Q: A lone cysteine sits among the acidic residues and leucines of a helix in the target, an HTH arsR-type domain-containing protein. The binder is an antibody Fv.

Target: MNMVFKALSDPTRREILRLLRERDMTAGEIAARFNLAKPTLSGHFAVLREADLIQSDKLGTTITYRLNLSVLEEAMCLFLDHFGLALEPRPRKAKPKDAQS

Starting Fv: VH: EVKLVESGGGLGQPGGSLRLSCATSGFPFGILAMNWARQPPGKALEWLGFIRSKLQGETTEYSASVKGRFTISRDNSQGILYLQMNTLRAEDSATYYCARLLPLGSAYWGQGTSVTVSS VL: DVLMTQTPLSLPVSLGDQASISCRFSQSLVRSGGHTYLEWYLQKSGQSPKLLIYKVSNRASGVPDRFSGSGSGTDFTLKISRVEAEDLGVYYCFQQSRPPYTFGGGTKLEIK

Structure prediction before any mutation:
Amino acid sequence: MNMVFKALSDPTRREILRLLRERDMTAGEIAARFNLAKPTLSGHFAVLREADLIQSDKLGTTITYRLNLSVLEEAMCLFLDHFGLALEPRPRKAKPKDAQS
Amino acid sequence: EVKLVESGGGLGQPGGSLRLSCATSGFPFGILAMNWARQPPGKALEWLGFIRSKLQGETTEYSASVKGRFTISRDNSQGILYLQMNTLRAEDSATYYCARLLPLGSAYWGQGTSVTVSS
Amino acid sequence: DVLMTQTPLSLPVSLGDQASISCRFSQSLVRSGGHTYLEWYLQKSGQSPKLLIYKVSNRASGVPDRFSGSGSGTDFTLKISRVEAEDLGVYYCFQQSRPPYTFGGGTKLEIK
């Protein structure tokens, strides 16, 4: 959980995650969206991977990243649990009991 | 705070069907994957499957033992998880649990509901 | 599918003994980034399972430090340094690294 919040503290990493929310992307596709040196961008991938917020798959020479959305969802839920803050579903309106059988 | 309550267990017939429900409260149900597991009397726990969050398209995964016979679904507005059990077999007799299993170190289990399938 | 073997099936002990339980898998549980979602549960008679260890070696909230987890790849161990009466029950390893998820066959920790 701490690693997730540390990873989310940086605006570049949040934007990388937003891009990956739309679709899986290669390292090159992600790099094309940023005006950053390659070592700097690789450092961001390492932080995101350490938090398990992204996975990589290698097919031949191509590395493709995808978002682990469940890690983000779980971290948010654990944060809410810690403070006792729950977003409970609203009660459904009762169905009419007098409907014809 | 977090509560999971299974219901719908009982006596089933071989080849028949049962539908189990899990009422949840105290957490944002729709953003999490939810799991079903079972335990036959005197035997080991068995994971049956899960259903992914709303944002992940509510896709499902199943153990080989129930794939094709059981279906997991969810009602995110009511916070209810379902297990539709078709083509029941004697070996499906077990206590059935719903569970919130977070790999980041949190697990909540219901108390279970008993299913007996007699020949 | 990932196959697993949990040993032993029964572990008789005296109170105060050390106990050691093993899980082995047919495939590595390591995911991208080095993460391994291997857990240990204790189930006492008539109760739902209770999480003890997550991500191989992390104790869940409220779990005493006499419980420790270790291992990597395909081989994992739960150790109890000094068994107490409240530790008796059935222990399960569980993996959430690769669907379909799997429980071990269980280890009954019981008094000699």

How do they meet?

A: Every structure and binding outcome here is computed, not measured. HC and LC mark the binder's heavy and light chains, each numbered sequentially, and unprefixed residues are the target's. The HC loops cover that cysteine, C77, and its neighbours from L69 to D81, while the first LC loop gathers around D52. Each candidate is made from the incumbent, the best design so far.

Q: After LC S32D and LC Y37N, does the Fv bind more or less avidly?

A: Apparently neither; predicted binding looks unchanged, so the start remains the incumbent. LC D32 hydrogen-bonds to S56, which the serine only grazed. LC N37 loses the tyrosine's hydrogen bond to D52, though LC K55 gains a salt bridge there. The gains and loss may cancel.

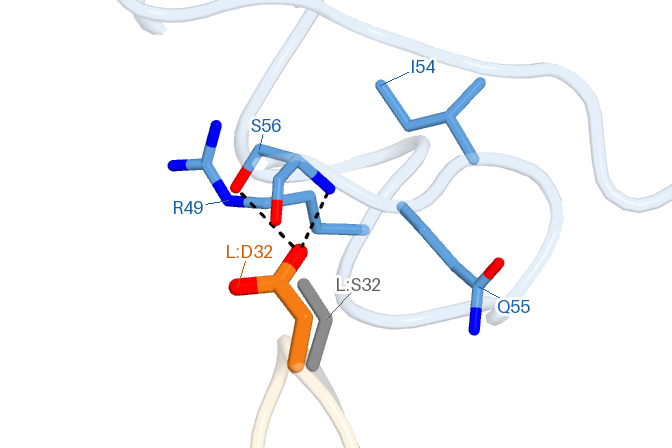
LC S32D, with the old side chain gray, the new one orange, and target residues R49, I54, Q55 and S56 blue. Here and below, any dashes link polar atoms that lie close in one sampled model; the text goes by what most predictions agree on, which may be fewer bonds.

Q: Do HC L55Y and LC S32N improve the fit?

A: Yes, modelled binding improves, and both are kept. HC Y55 only brushes L69, where the leucine packed, while LC N32 gains a hydrogen bond to the S56 backbone. That bond is a plausible cause, but neither mutation is tested alone.

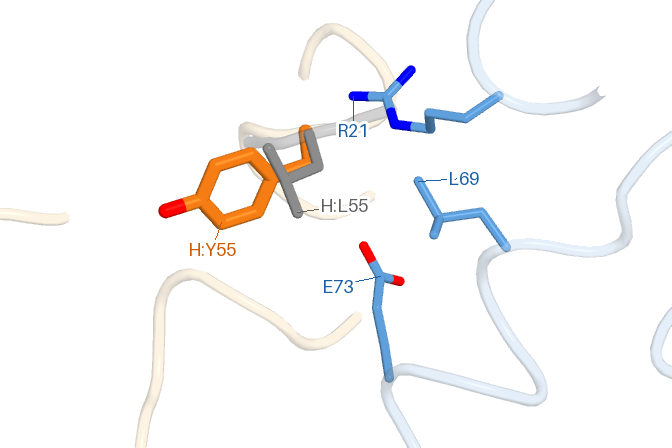
HC L55Y with R21, L69 and E73.

Q: Does the HC G26L variant hold on as well as the incumbent?

A: No, it is predicted to hold on less well. Both glycine and leucine make only glancing contact near A86, but the pose shifts. Despite new contacts nearby, HC P28 loses its packing against C77, and HC L32 against E74. The leucine may unsettle this first HC loop.

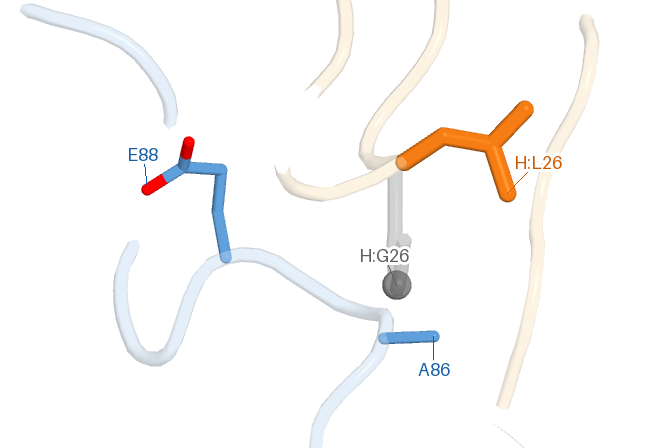
HC G26L with A86 and E88.

Q: What does HC P103R do to binding?

A: It strengthens predicted binding and is carried forward. The proline, in the third HC loop, simply rested against E74. Arginine forms a salt bridge and a backbone hydrogen bond with E74, and also bonds to S70. The HC L104 backbone now bonds to E74 too. Positive charge and hydrogen-bond donors appear to suit this glutamate.

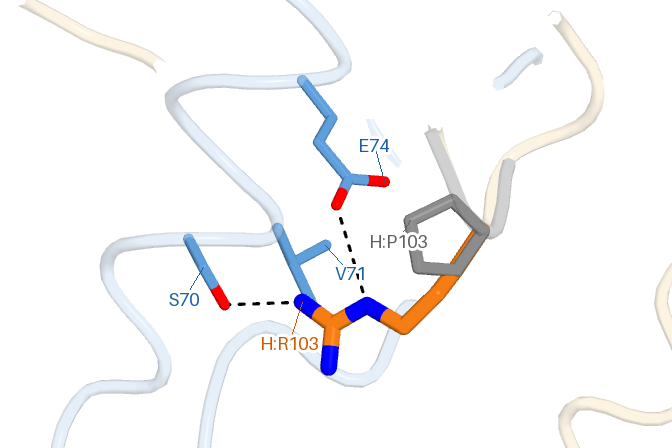
HC P103R with S70, V71 and E74.

Q: With HC G26V, HC I31Q and HC Y55K, is binding stronger or weaker?

A: Much weaker, by prediction. HC V26 loses the backbone hydrogen bond that glycine makes to E88 in this incumbent, and HC Q31, like the isoleucine, hardly reaches E73. HC K55 puts a positive charge near R21. Repulsion may contribute, though the three effects cannot be separated.

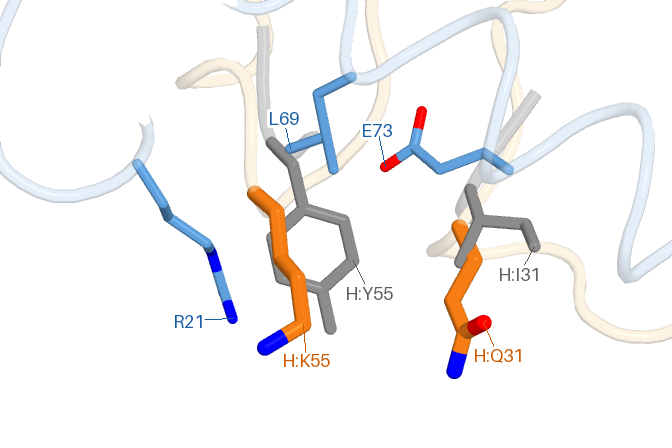
HC Y55K and HC I31Q with R21, L69 and E73.

Q: Will the target be bound less tightly after HC L32D?

A: Yes, less tightly in the model. The leucine lay against E73, E74 and C77; aspartate keeps only C77, and the pose shifts. A carboxylate is probably unwelcome beside two glutamates.

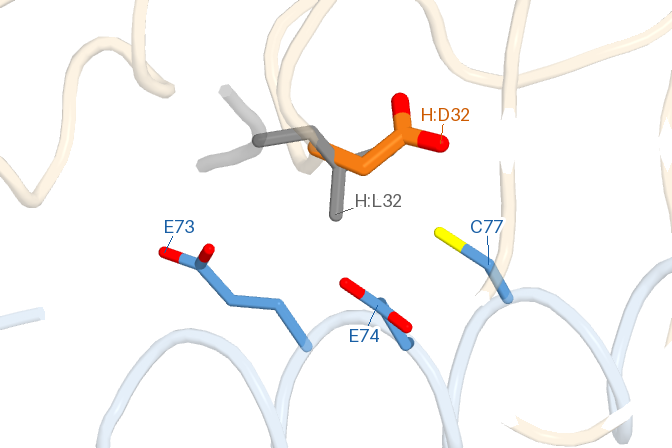
HC L32D with E73, E74 and C77.

Q: After HC G26D, is binding more or less avid?

A: Neither, it seems; computed binding is about level, and the incumbent stays. The backbone bond to E88 goes, and aspartate merely skims D81. That bond therefore looks dispensable, and glycine is not the only residue tolerated here.

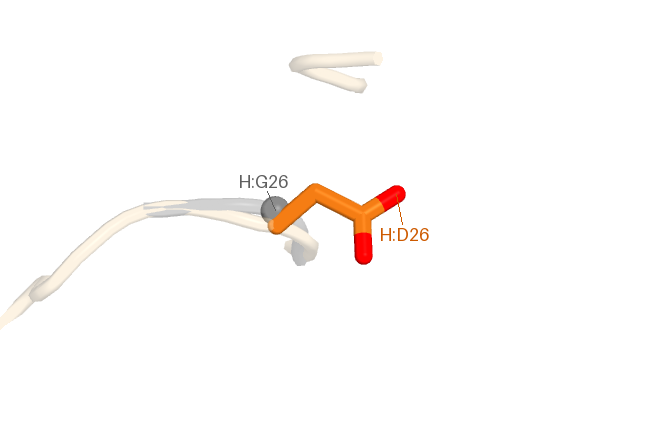
HC G26D, with the old binder laid onto the new pose.

Q: Does LC H35N improve complementarity?

A: Yes, predicted binding improves, making this the incumbent. Histidine bonded to the backbones of R49 and E50, and asparagine keeps the E50 bond. Meanwhile LC R31 and LC Y37 gain packing against D52, and LC N32 adds a bond to S56. The smaller side chain may let its neighbours settle closer.

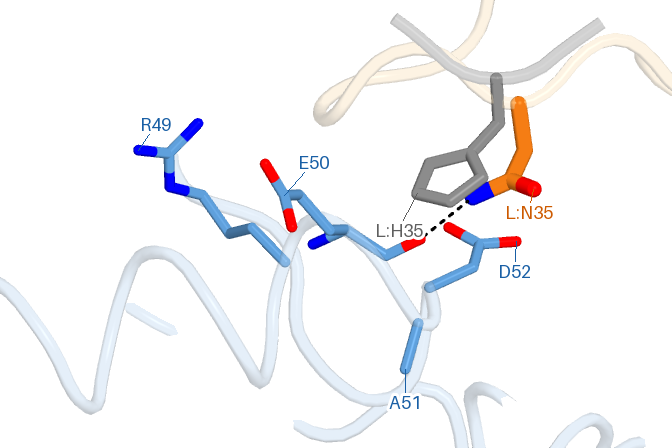
LC H35N with R49, E50, A51 and D52.

Q: With LC N32K, LC G33A and LC Y37W, does the Fv hold on as well as before?

A: No, its modelled hold is weaker. LC K32 gives up the asparagine's contacts with Q55 and S56, and LC A33, like the glycine, scarcely meets the target. LC W37 still lies against D52 but lacks the tyrosine's hydrogen bond. The lost polar contacts are a likely cost.

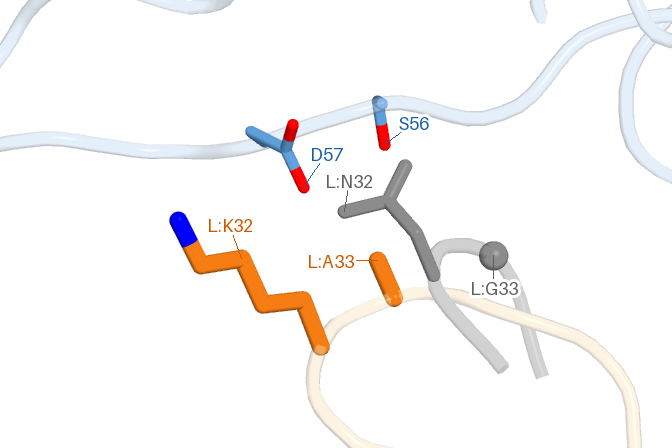
LC N32K and LC G33A with S56 and D57, the old binder laid onto the new pose.

Q: What do HC P28T, HC L32I and HC L104F do to binding?

A: They strengthen it in the prediction, and all three are kept. HC T28 loses the proline's contact with L80 but adds a hydrogen bond to the L87 backbone. HC I32 keeps the leucine's partners. HC F104 gives up L78 and a backbone bond to E74, but reaches M1 and V71, a nonpolar surface that may suit its ring. No single mutation can take the credit.

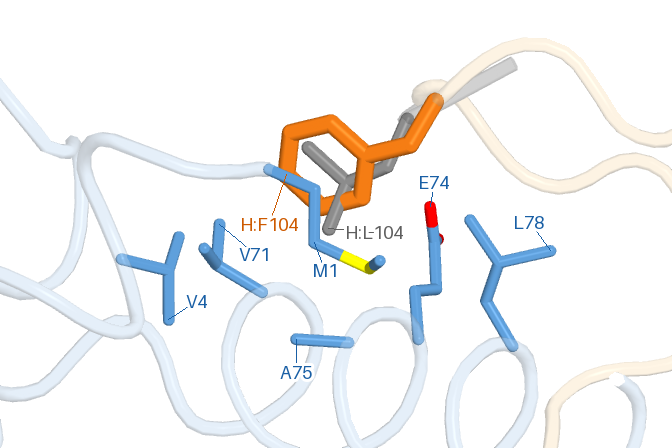
HC L104F with M1, V4, V71, E74, A75 and L78.

Q: Which word fits binding after HC S106M: stronger or weaker?

A: Weaker, and by a large predicted margin. The serine lightly touched L78 and D81, whereas methionine finds no lasting contact. The pose shifts, and HC I32 and HC Q56 lose packing against E73. Perhaps the third HC loop cannot house the longer side chain without moving.

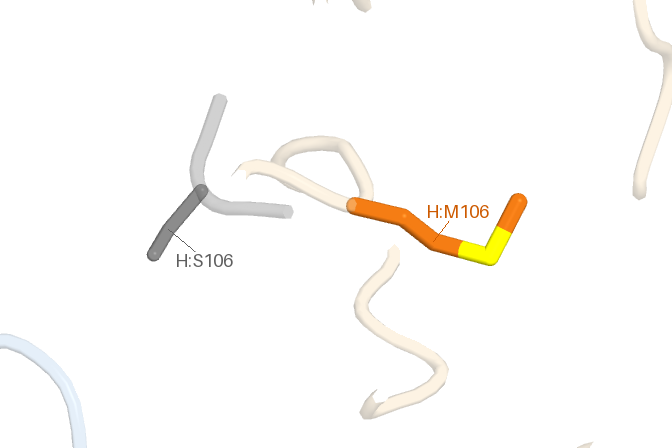
HC S106M, with the old binder laid onto the new pose.

Q: Will the target be bound less tightly after HC F27Y?

A: No, it is expected to be bound about equally tightly, so the incumbent stands. Either ring only grazes D81, A86 and E88, and the added hydroxyl gains no bond to the target.

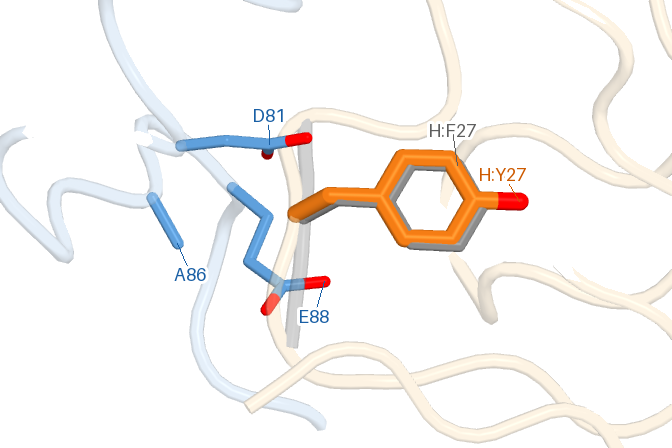
HC F27Y with D81, A86 and E88.

Q: After HC R100P, LC R31F and LC Y37R, does the Fv bind more or less avidly?

A: Far less avidly, the prediction suggests. No reliable pose emerges, so the new contacts are unknown. The mutations remove the arginines that pair with D81 and D52, along with the tyrosine that bonds to D52, and any of these losses could matter.

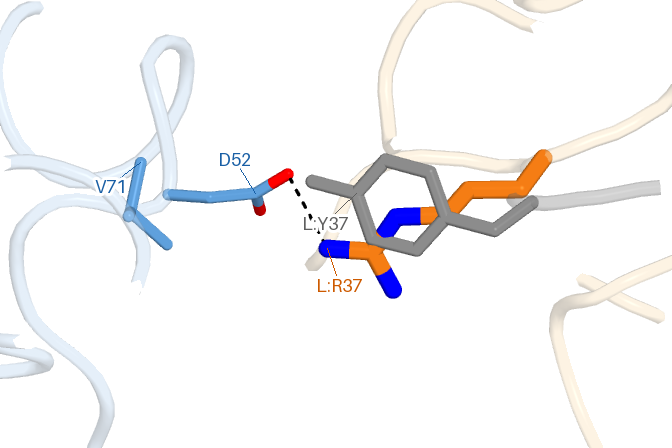
LC Y37R with D52 and V71.

Q: Does HC S53N make the interface more complementary?

A: No, computed binding worsens. Asparagine hydrogen-bonds to E73 as serine did, but HC I32 and HC Q56 stop packing against that glutamate. The extra bulk in the second HC loop may crowd them away.

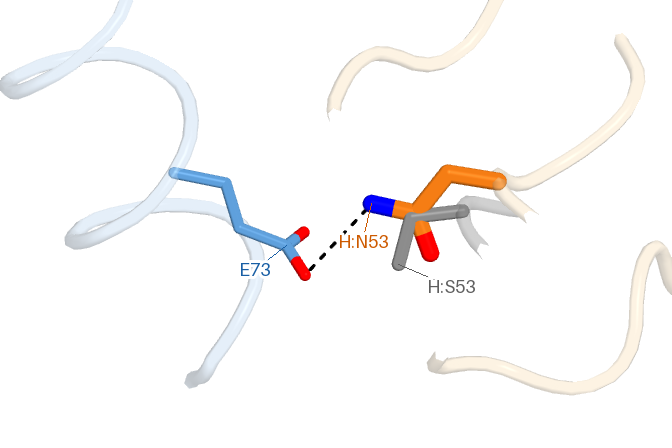
HC S53N with E73.

Q: Does a candidate with HC F27Y, HC F104I and LC R31L keep its hold on the target?

A: No, it is predicted to hold on far less well. HC I104 regains L78 and the backbone bond to E74 but loses M1 and V71. LC L31 forfeits the salt bridge to D52, and LC N32 lets go of R49 and Q55. HC Y27 stays peripheral and was neutral alone, so suspicion falls on the other two mutations.

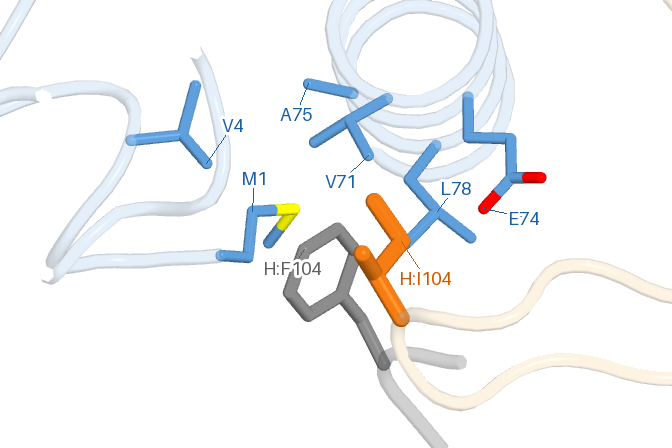
HC F104I with M1, V4, V71, E74, A75 and L78.

Q: Which design comes out best?

A: The incumbent carrying HC P28T, HC L32I, HC L55Y, HC P103R, HC L104F, LC S32N and LC H35N. It is predicted to bind far better than the start, with a confidently modelled interface.

Final Fv: VH: EVKLVESGGGLGQPGGSLRLSCATSGFTFGIIAMNWARQPPGKALEWLGFIRSKYQGETTEYSASVKGRFTISRDNSQGILYLQMNTLRAEDSATYYCARLLRFGSAYWGQGTSVTVSS VL: DVLMTQTPLSLPVSLGDQASISCRFSQSLVRNGGNTYLEWYLQKSGQSPKLLIYKVSNRASGVPDRFSGSGSGTDFTLKISRVEAEDLGVYYCFQQSRPPYTFGGGTKLEIK

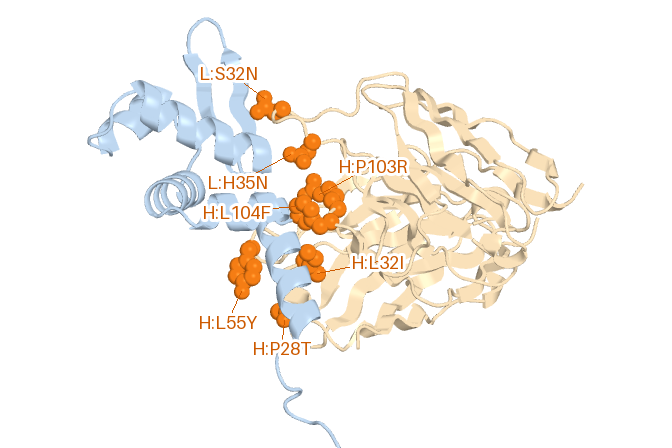
The final complex, with the target pale blue, the binder pale orange, and side chains that differ from the start as orange spheres.

Q: What does this target want from a binder?

A: The predictions favor arginines facing its acidic residues: HC R103 at E74, HC R100 at D81 and LC R31 at D52, though only the first is tested alone. They favor nonpolar packing along the helix, with HC I32 and HC L102 against E74 and C77, and HC F104 reaching M1 and V71.

Around that core, they favor neutral hydrogen-bonding side chains: a small HC S53 at E73, LC N35 at the E50 backbone, LC N32 at S56, LC Y37 at D52 and HC T28 at the L87 backbone.

They disfavor aspartate at HC 32, leucine at HC 26, and added bulk at HC 53 or HC 106. On the less direct evidence of combined mutations, they also disfavor a positive charge near R21 and the removal of partners for D52 or D81.